The target is a low-complexity protein from a Poribacteria bacterium, possibly just one domain of it.

Target sequence: MAVSEHTIRADAVAEFVELRDTYLRGADLDDARLSFADLREAQLMDATMRDAQLNGADLRGAHLWRVDLTGSDLRAARMQGAQFGDAVLTSADLTGATLAGACLEGTVLTGVTLIACDLTGATYDDQTVLPDGFLPDQAGMIRIHWDQEKITPTSAQ

Starting minibinder: SSNDIEVAKLIIEVFEAMLKDDDEEIERLVKELEEKAKNIKNEKLLSYYERTSLFIKYEKYLRLNPKYKDDTKELIEHFKKVLKELQ

Computed backbone of the complex, before any changes:
């Protein structure tokens, strides 16, 4: 049940679809039904995915720079190592999801639901907008400081 | 393979127990499922199982969401199709 990048559109119904490594930069995926889709390593930079159904989706290692995930359903999604630089996740539901080791620099997480969400080792910086009252240290997140040296997990401690 | 058919049936049973909020039955079935899933041979079944594993793991938190019951019904229908293909 493969679906090419040229057939994925807003309102698409594509549960369990195989989209690993797929080029989807700038795609309009608003309201898409991608529950349990395989999106590992997908290139989603600059896509819009507002109100998308991504519950149970596999987004490990996906390239999500500047993606708009406002209001999306990410319940139980696998997002280990996903790259969310400057993405917008405002009001997304991340219940039971994992963002372990994800890159959240500059990411907007206003109003997200984080119940049972694994953020261990996820990185963030001064530009990351965290939900009110959220304590990234208690979640095991790693703060990144930008300088001439390469980013390493130890630089945030 | 016959293990793959057993796994697909067991996945359906887990979701059916989840629809009933039968915590004891869920715990029992998930334990059996985790053991048998180690031997899945069908790549499609393995991929589908892996993508549902967090939904199963965190079902107690997920049942608070009004979409949970419909999500679970859709998963049952999906795996019934998978089971049909394996037979």
């Amino acid at each position: 049940m493969a679906v090419s990048e040229h057939t994925i559109r807003a309102d698409a119904v594509a549960e369990f679809v195989e989209l690993r490594d797929t080029y989807l930069r700038g795609a309009d995926l608003d309201d898409a039904r991608l529950s349990f889709a395989d999106l590992r390593e997908a290139q989603l930079m600059d896509a819009t995915m507002r109100d998308a159904q991504l519950n149970g989706a596999d987004l490990r290692g996906a390239h999500l720079w500047r993606v708009d995930l406002t209001g999306s359903d990410l319940r139980a999604a696998r997002m280990q190592g996903a790259q969310f630089g400057d993405a917008v996740l405002t009001s997304a539901d991340l219940t039971g999801a994992t963002l372990a080791g994800a890159c959240l620099e500059g990411t907007v997480l206003t109003g997200v639901t984080l119940i049972a969400c694994d953020l261990t080792g996820a990185t963030y910086d001064d530009q990351t907008v965290l939900p009110d009252g959220f304590l990234p240290d208690q979640a095991g997140m790693i703060r990144i400081h930008w300088d001439q040296e390469k980013i390493t997990p130890t630089s945030a401690q | 393979s016959s293990n793959d058919i057993e796994v697909a049936k067991l996945i359906i049973e887990v979701f059916e127990a989840m629809l009933k909020d039968d915590d004891e039955e869920i715990e029992r079935l998930v334990k059996e499922l985790e053991e048998k899933a180690k031997n899945i041979k069908n790549e499609k079944l393995l991929s589908y199982y892996e993508r549902t594993s967090l939904f199963i793991k965190y079902e107690k938190y997920l049942r608070l969401n009004p979409k949970y019951k419909d999500d679970t019904k859709e998963l049952i229908e999906h795996f019934k199709k998978v089971l049909k293909e394996l037979q």

Every structure and every change in binding described here is a computational prediction, and none has been confirmed by measurement.

The first mutant changes Leu75 to Tyr in the binder's fourth helix, where the leucine rests against the target's Phe16 and Phe36. The substitution probably leaves the binder holding the target far less tightly. The complex can no longer be modelled reliably, so the tyrosine's contacts are unknown. A large, rigid ring may simply not fit beside the two phenylalanines. The starting design remains the template, the best design so far and the one each new mutant is built from.

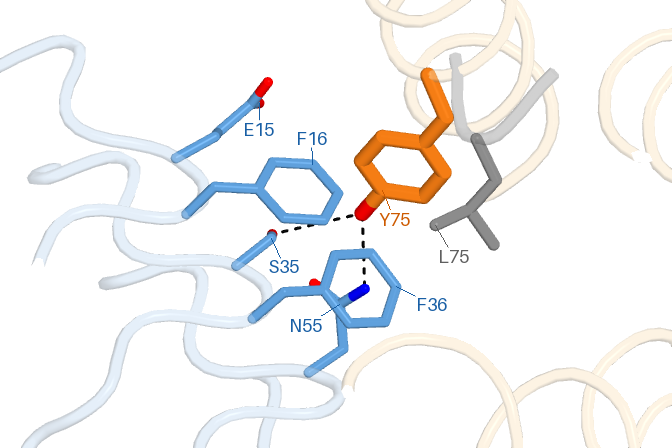
Leu75 to Tyr, with the old side chain in gray, the new one in orange and target residues, including Phe16 and Phe36, in blue. These views use one predicted model apiece and draw its polar contacts as dashes; only those that persist from model to model count as bonds in the text.

Next is Arg51 to His, in the binder's third helix. The arginine forms a salt bridge with the target's Glu18, hydrogen bonds to the backbone of Phe16 and Phe36, and lies against Asp38 and Asp58. This mutant is predicted to associate much less readily than the template. Histidine touches Phe36 and Asp38 and hydrogen bonds to Asp58, but the salt bridge and backbone bonds are gone. Shorter and mostly uncharged, it seems a poor match for this acidic patch.

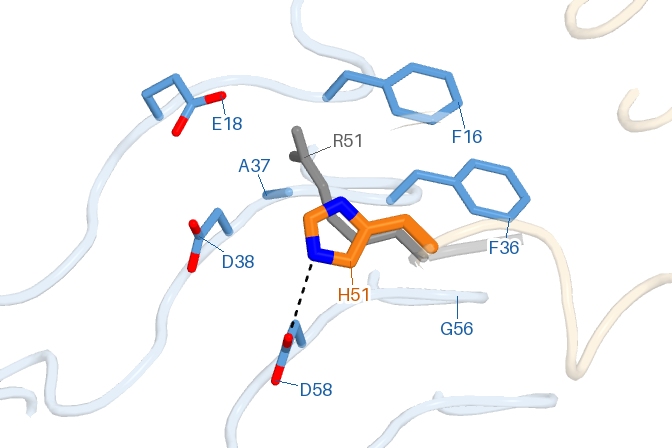
Arg51 to His, near the target's Glu18, Phe36, Asp38 and Asp58.

Arg51 to Pro replaces the same link to Glu18 and the target's backbone. Predicted affinity falls sharply, and no dependable placement of the binder emerges. Proline offers neither a charge nor a hydrogen bond donor, and it may also distort the helix.

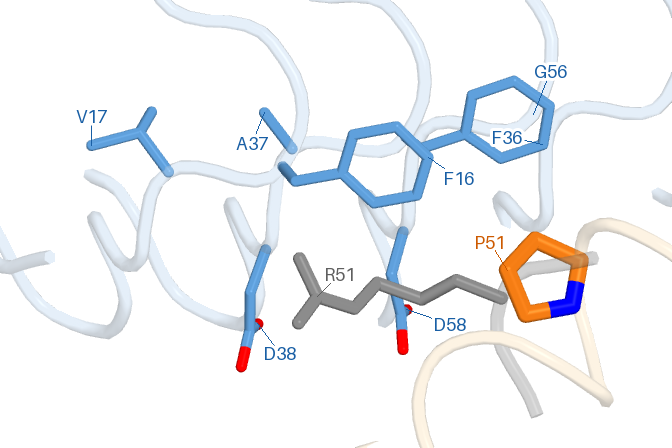
Arg51 to Pro, with the target's Phe16, Phe36, Asp38 and Asp58.

Tyr48 to Val alters a third-helix residue that leans on the target's Phe16. With this substitution, the binder appears in the model to bind less tightly. Valine still reaches Phe16, but the binder's Thr52 loses touch with that ring. The larger aromatic side chain probably covers Phe16 better and helps seat the helix, so the template keeps its tyrosine.

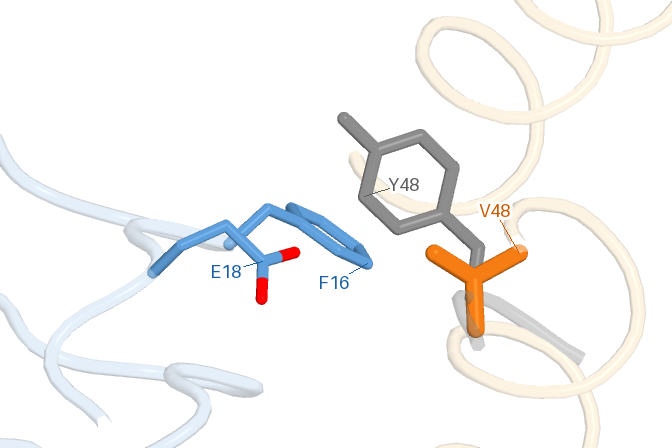
Tyr48 to Val, beside the target's Phe16 and Glu18.

Arg51 to Tyr puts an aromatic ring in place of the side chain that pairs with Glu18. Relative to the template, the computed interaction is much weaker. The modelled complex is too uncertain to read contacts from, but a stiff, neutral ring is unlikely to reproduce the way arginine threads between acidic side chains and backbone oxygens.

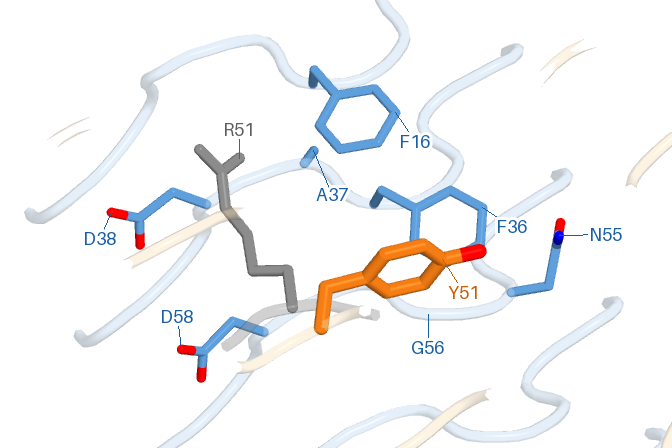
Arg51 to Tyr, overlaid on the template's pose, near the target's Phe16, Phe36, Asp38 and Asp58.

Glu74 to Leu changes a fourth-helix residue that sits close to the target's Glu15, negative charge beside negative charge. Recognition of the target is expected to improve. Leucine settles against Glu15 and Phe36, and the binder's Asp71 gains a hydrogen bond to the target's Asn55, although Thr52 slips away from both phenylalanines. The likely benefit is twofold: a repulsion disappears, and a greasy side chain covers part of Phe36. This mutant becomes the template.

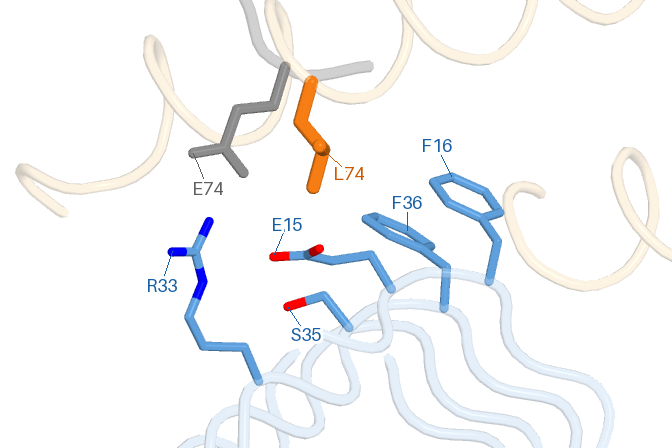
Glu74 to Leu, among the target's Glu15, Phe16, Ser35 and Phe36.

Tyr68 to Phe removes a hydroxyl from a binder residue that only grazes the target's Arg75. The binder probably holds the target about as tightly as before. Phenylalanine makes no lasting contact with the target, which suggests that the hydroxyl adds little here. The template stays as it is.

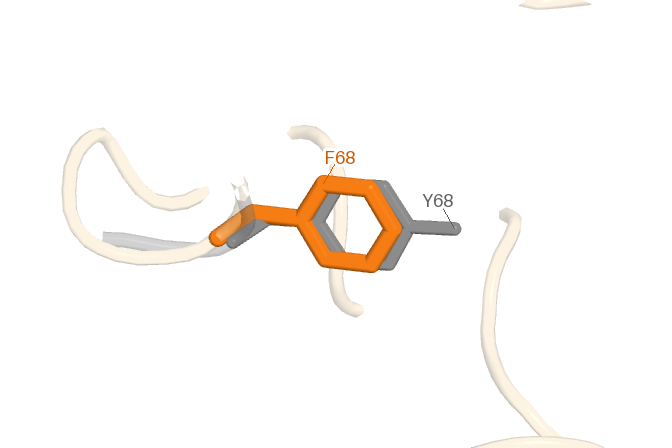
Tyr68 to Phe, with no target residue near enough to be drawn.

Ser53 to Asp, in the third helix, replaces a serine that hydrogen bonds to the target's Arg78. The mutant is predicted to associate about as readily as the template. Aspartate makes a salt bridge with the same arginine. One polar contact replaces another, and the cost of pulling water off the charges may cancel any gain. Serine stays.

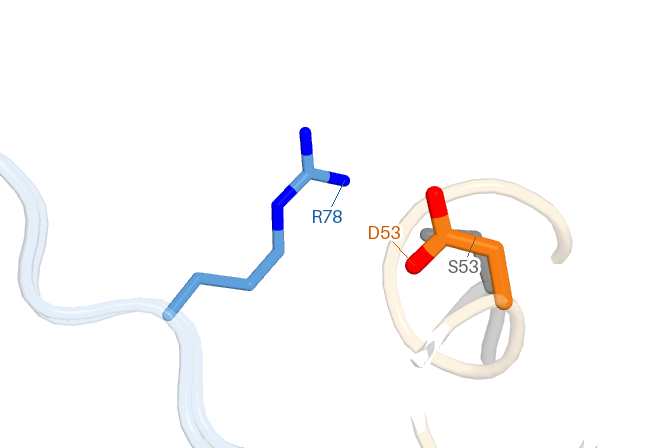
Ser53 to Asp, next to the target's Arg78.

Arg51 to Gly strips away the side chain that, in the current template, bonds to Glu18 and the backbone of Phe16 and Phe36 while touching Ala37, Asp38 and Asp58. Predicted affinity goes down. Glycine merely brushes the target's Phe36, Gly56 and Arg78. The binder's Ser53 also loses its bond to Arg78, and Phe55 its contact with Phe36, so the arginine seems to help hold its neighbours in place.

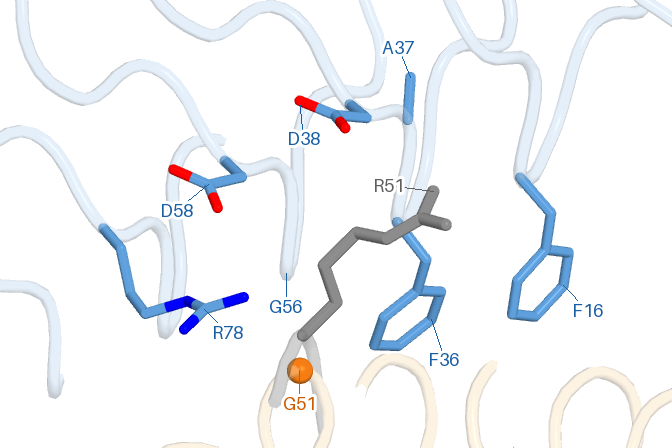
Arg51 to Gly, with the target's Phe36, Asp38, Gly56, Asp58 and Arg78.

Leu75 to Val shortens the binder side chain that meets the target's Phe16 and Phe36. In the model, the binder appears to bind more tightly. Valine touches only Phe36, while the binder's Thr52 regains contact with both rings. Its Glu50 also ends up near the target's Asp58, a pairing of like charges. Taken with the tyrosine mutant, this suggests that space at position 75 is tight and a smaller residue lets the third helix settle closer. The new template carries both Leu74 and Val75.

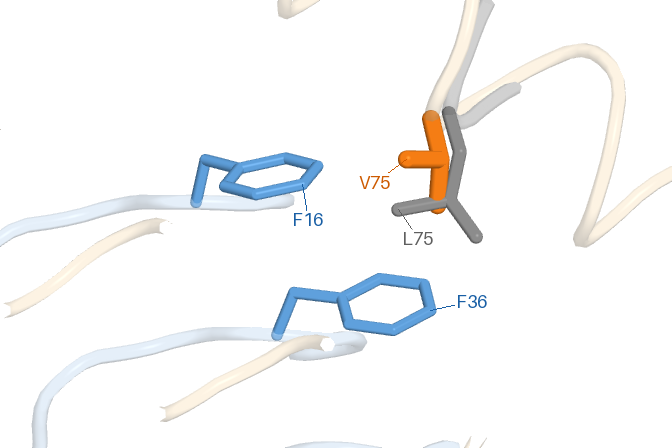
Leu75 to Val, facing the target's Phe16 and Phe36.

Arg51 to Gln swaps in a neutral, polar side chain where the arginine now pairs with Glu18, bonds to the Phe36 backbone and touches Ala37, Asp38 and Asp58. The computed interaction is weaker than the template's. Glutamine hydrogen bonds to the backbone of Phe36 and Ala37. Elsewhere, the binder's Lys44 takes up a salt bridge with Glu18, and its Ser47 bonds to the target's Arg40. These evidently fall short of a long, positive side chain within the acidic patch, so arginine is retained.

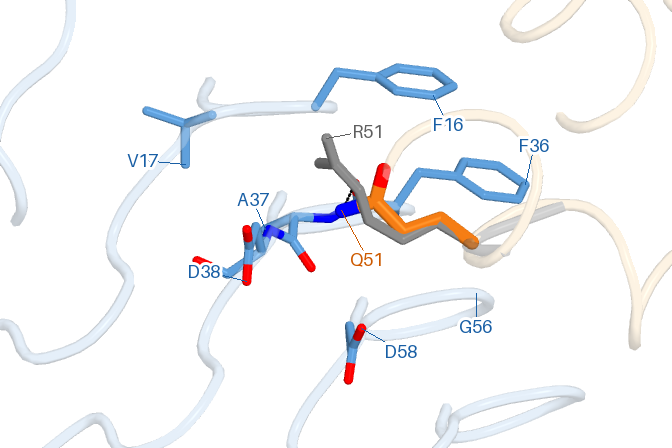
Arg51 to Gln, near the target's Phe36, Ala37, Asp38 and Asp58.

His78 to Trp enlarges a fourth-helix ring that lies against the target's Phe16. Recognition is expected to carry on essentially unaltered. Tryptophan meets the same phenylalanine and finds no new partner, so its extra surface probably goes unused. The template keeps histidine.

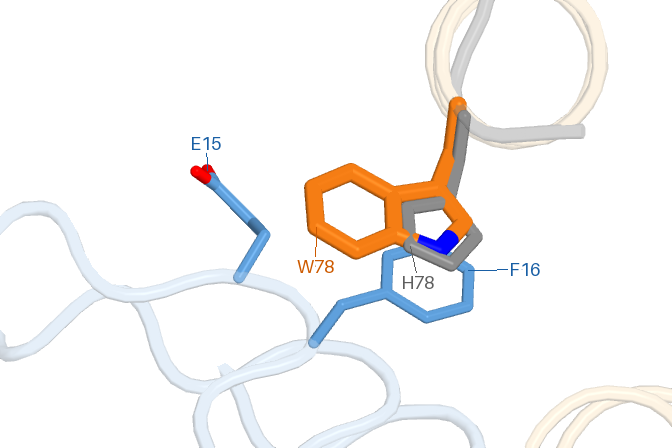
His78 to Trp, beside the target's Glu15 and Phe16.

Tyr61 to Asn, late in the third helix, replaces a ring that rests on the target's Ile115 and Ala116. Binding probably stays about as tight. Asparagine only skims those residues and Thr95, which implies that close contact at this end of the interface contributes little. The substitution is not carried forward.

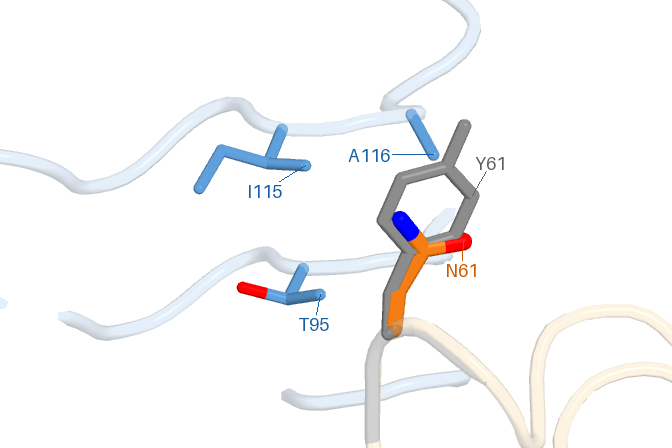
Tyr61 to Asn, with the target's Thr95, Ile115 and Ala116.

Tyr58 to Ala removes the binder's ring one turn earlier, where it covers the target's Gly96 and Ala116. This mutant is predicted to associate about as readily as the template. Alanine keeps just a faint contact with Gly96. Those small target residues may offer a ring little to grip. The template is unchanged.

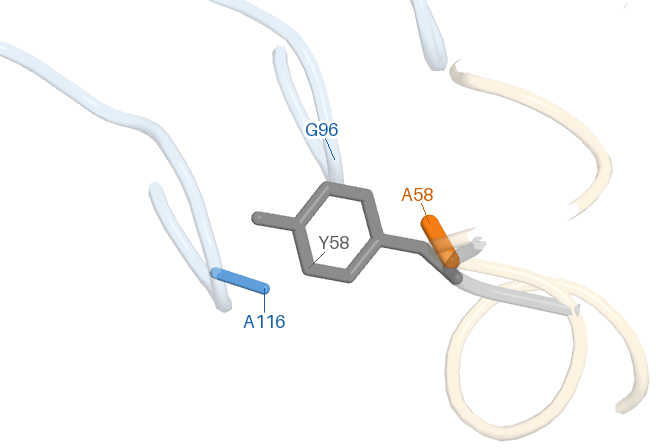
Tyr58 to Ala, opposite the target's Gly96 and Ala116.

Phe79 to Tyr adds a hydroxyl to a fourth-helix residue that touches the target's Phe16 in the template. Predicted affinity is roughly level. Tyrosine has no consistent contact with the target, so this particular touch on Phe16 looks dispensable. Phenylalanine stays.

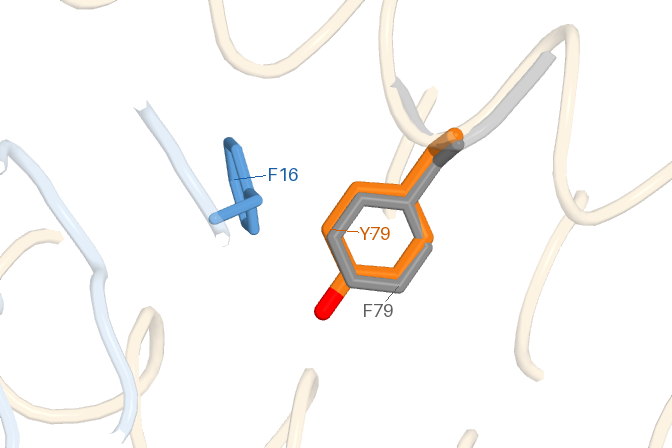
Phe79 to Tyr, near the target's Phe16.

Leu74 to Met exchanges the binder residue lying against the target's Glu15 and Phe36. The modelled binder appears to bind about as tightly. Methionine keeps those contacts and adds Ser35, while the binder's Lys44 reaches Glu18 and Val75 reaches Phe16. The added contacts bring no clear gain, suggesting that either uncharged, hydrophobic side chain does the job. Leucine remains.

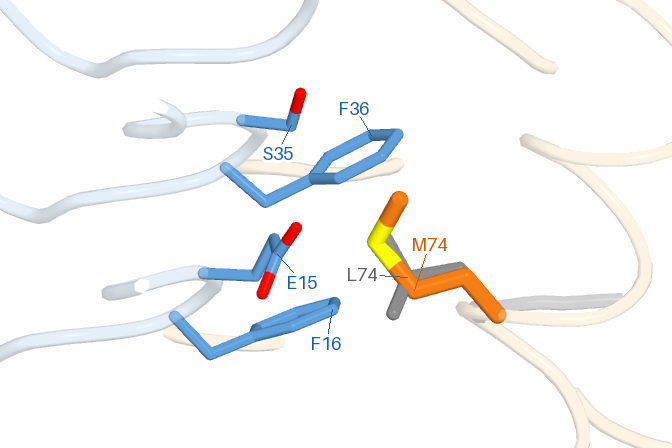
Leu74 to Met, among the target's Glu15, Phe16, Ser35 and Phe36.

The best design overall therefore carries two substitutions, Glu74 to Leu and Leu75 to Val. It is predicted to bind far better than the starting design, and its interface is modelled with confidence.

Final minibinder: SSNDIEVAKLIIEVFEAMLKDDDEEIERLVKELEEKAKNIKNEKLLSYYERTSLFIKYEKYLRLNPKYKDDTKLVIEHFKKVLKELQ

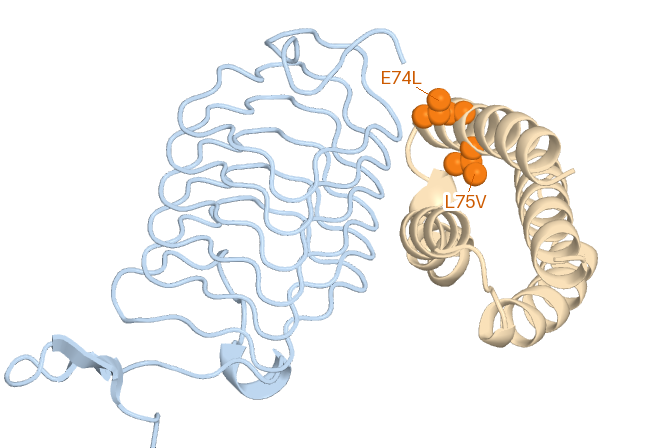
The whole final complex, with the target in pale blue, the binder in pale orange and the substituted side chains as orange spheres.

The predictions favor a binder whose third and fourth helices close around the target's Phe16 and Phe36 and the acidic loop residues beside them. Binder position 51 wants arginine, whose length, charge and hydrogen bond donors suit Glu18, Asp38, Asp58 and the nearby backbone. Every replacement tried lowers predicted binding, with histidine, proline and tyrosine costing the most.

Around the phenylalanines, the models favor hydrophobic side chains of the proper size: tyrosine over valine at 48, leucine or methionine at 74, and compact valine at 75. The things to avoid are a negative charge at 74, next to the target's Glu15, and a bulky ring at 75.

The rest of the tested surface is more forgiving. Serine and aspartate at 53 serve about equally against the target's Arg78, and the individual substitutions at binder positions 58, 61, 68, 78 and 79 leave predicted binding much as it was. What the predictions reward is an arginine in the acidic patch and a snug, uncrowded fit on the two phenylalanines.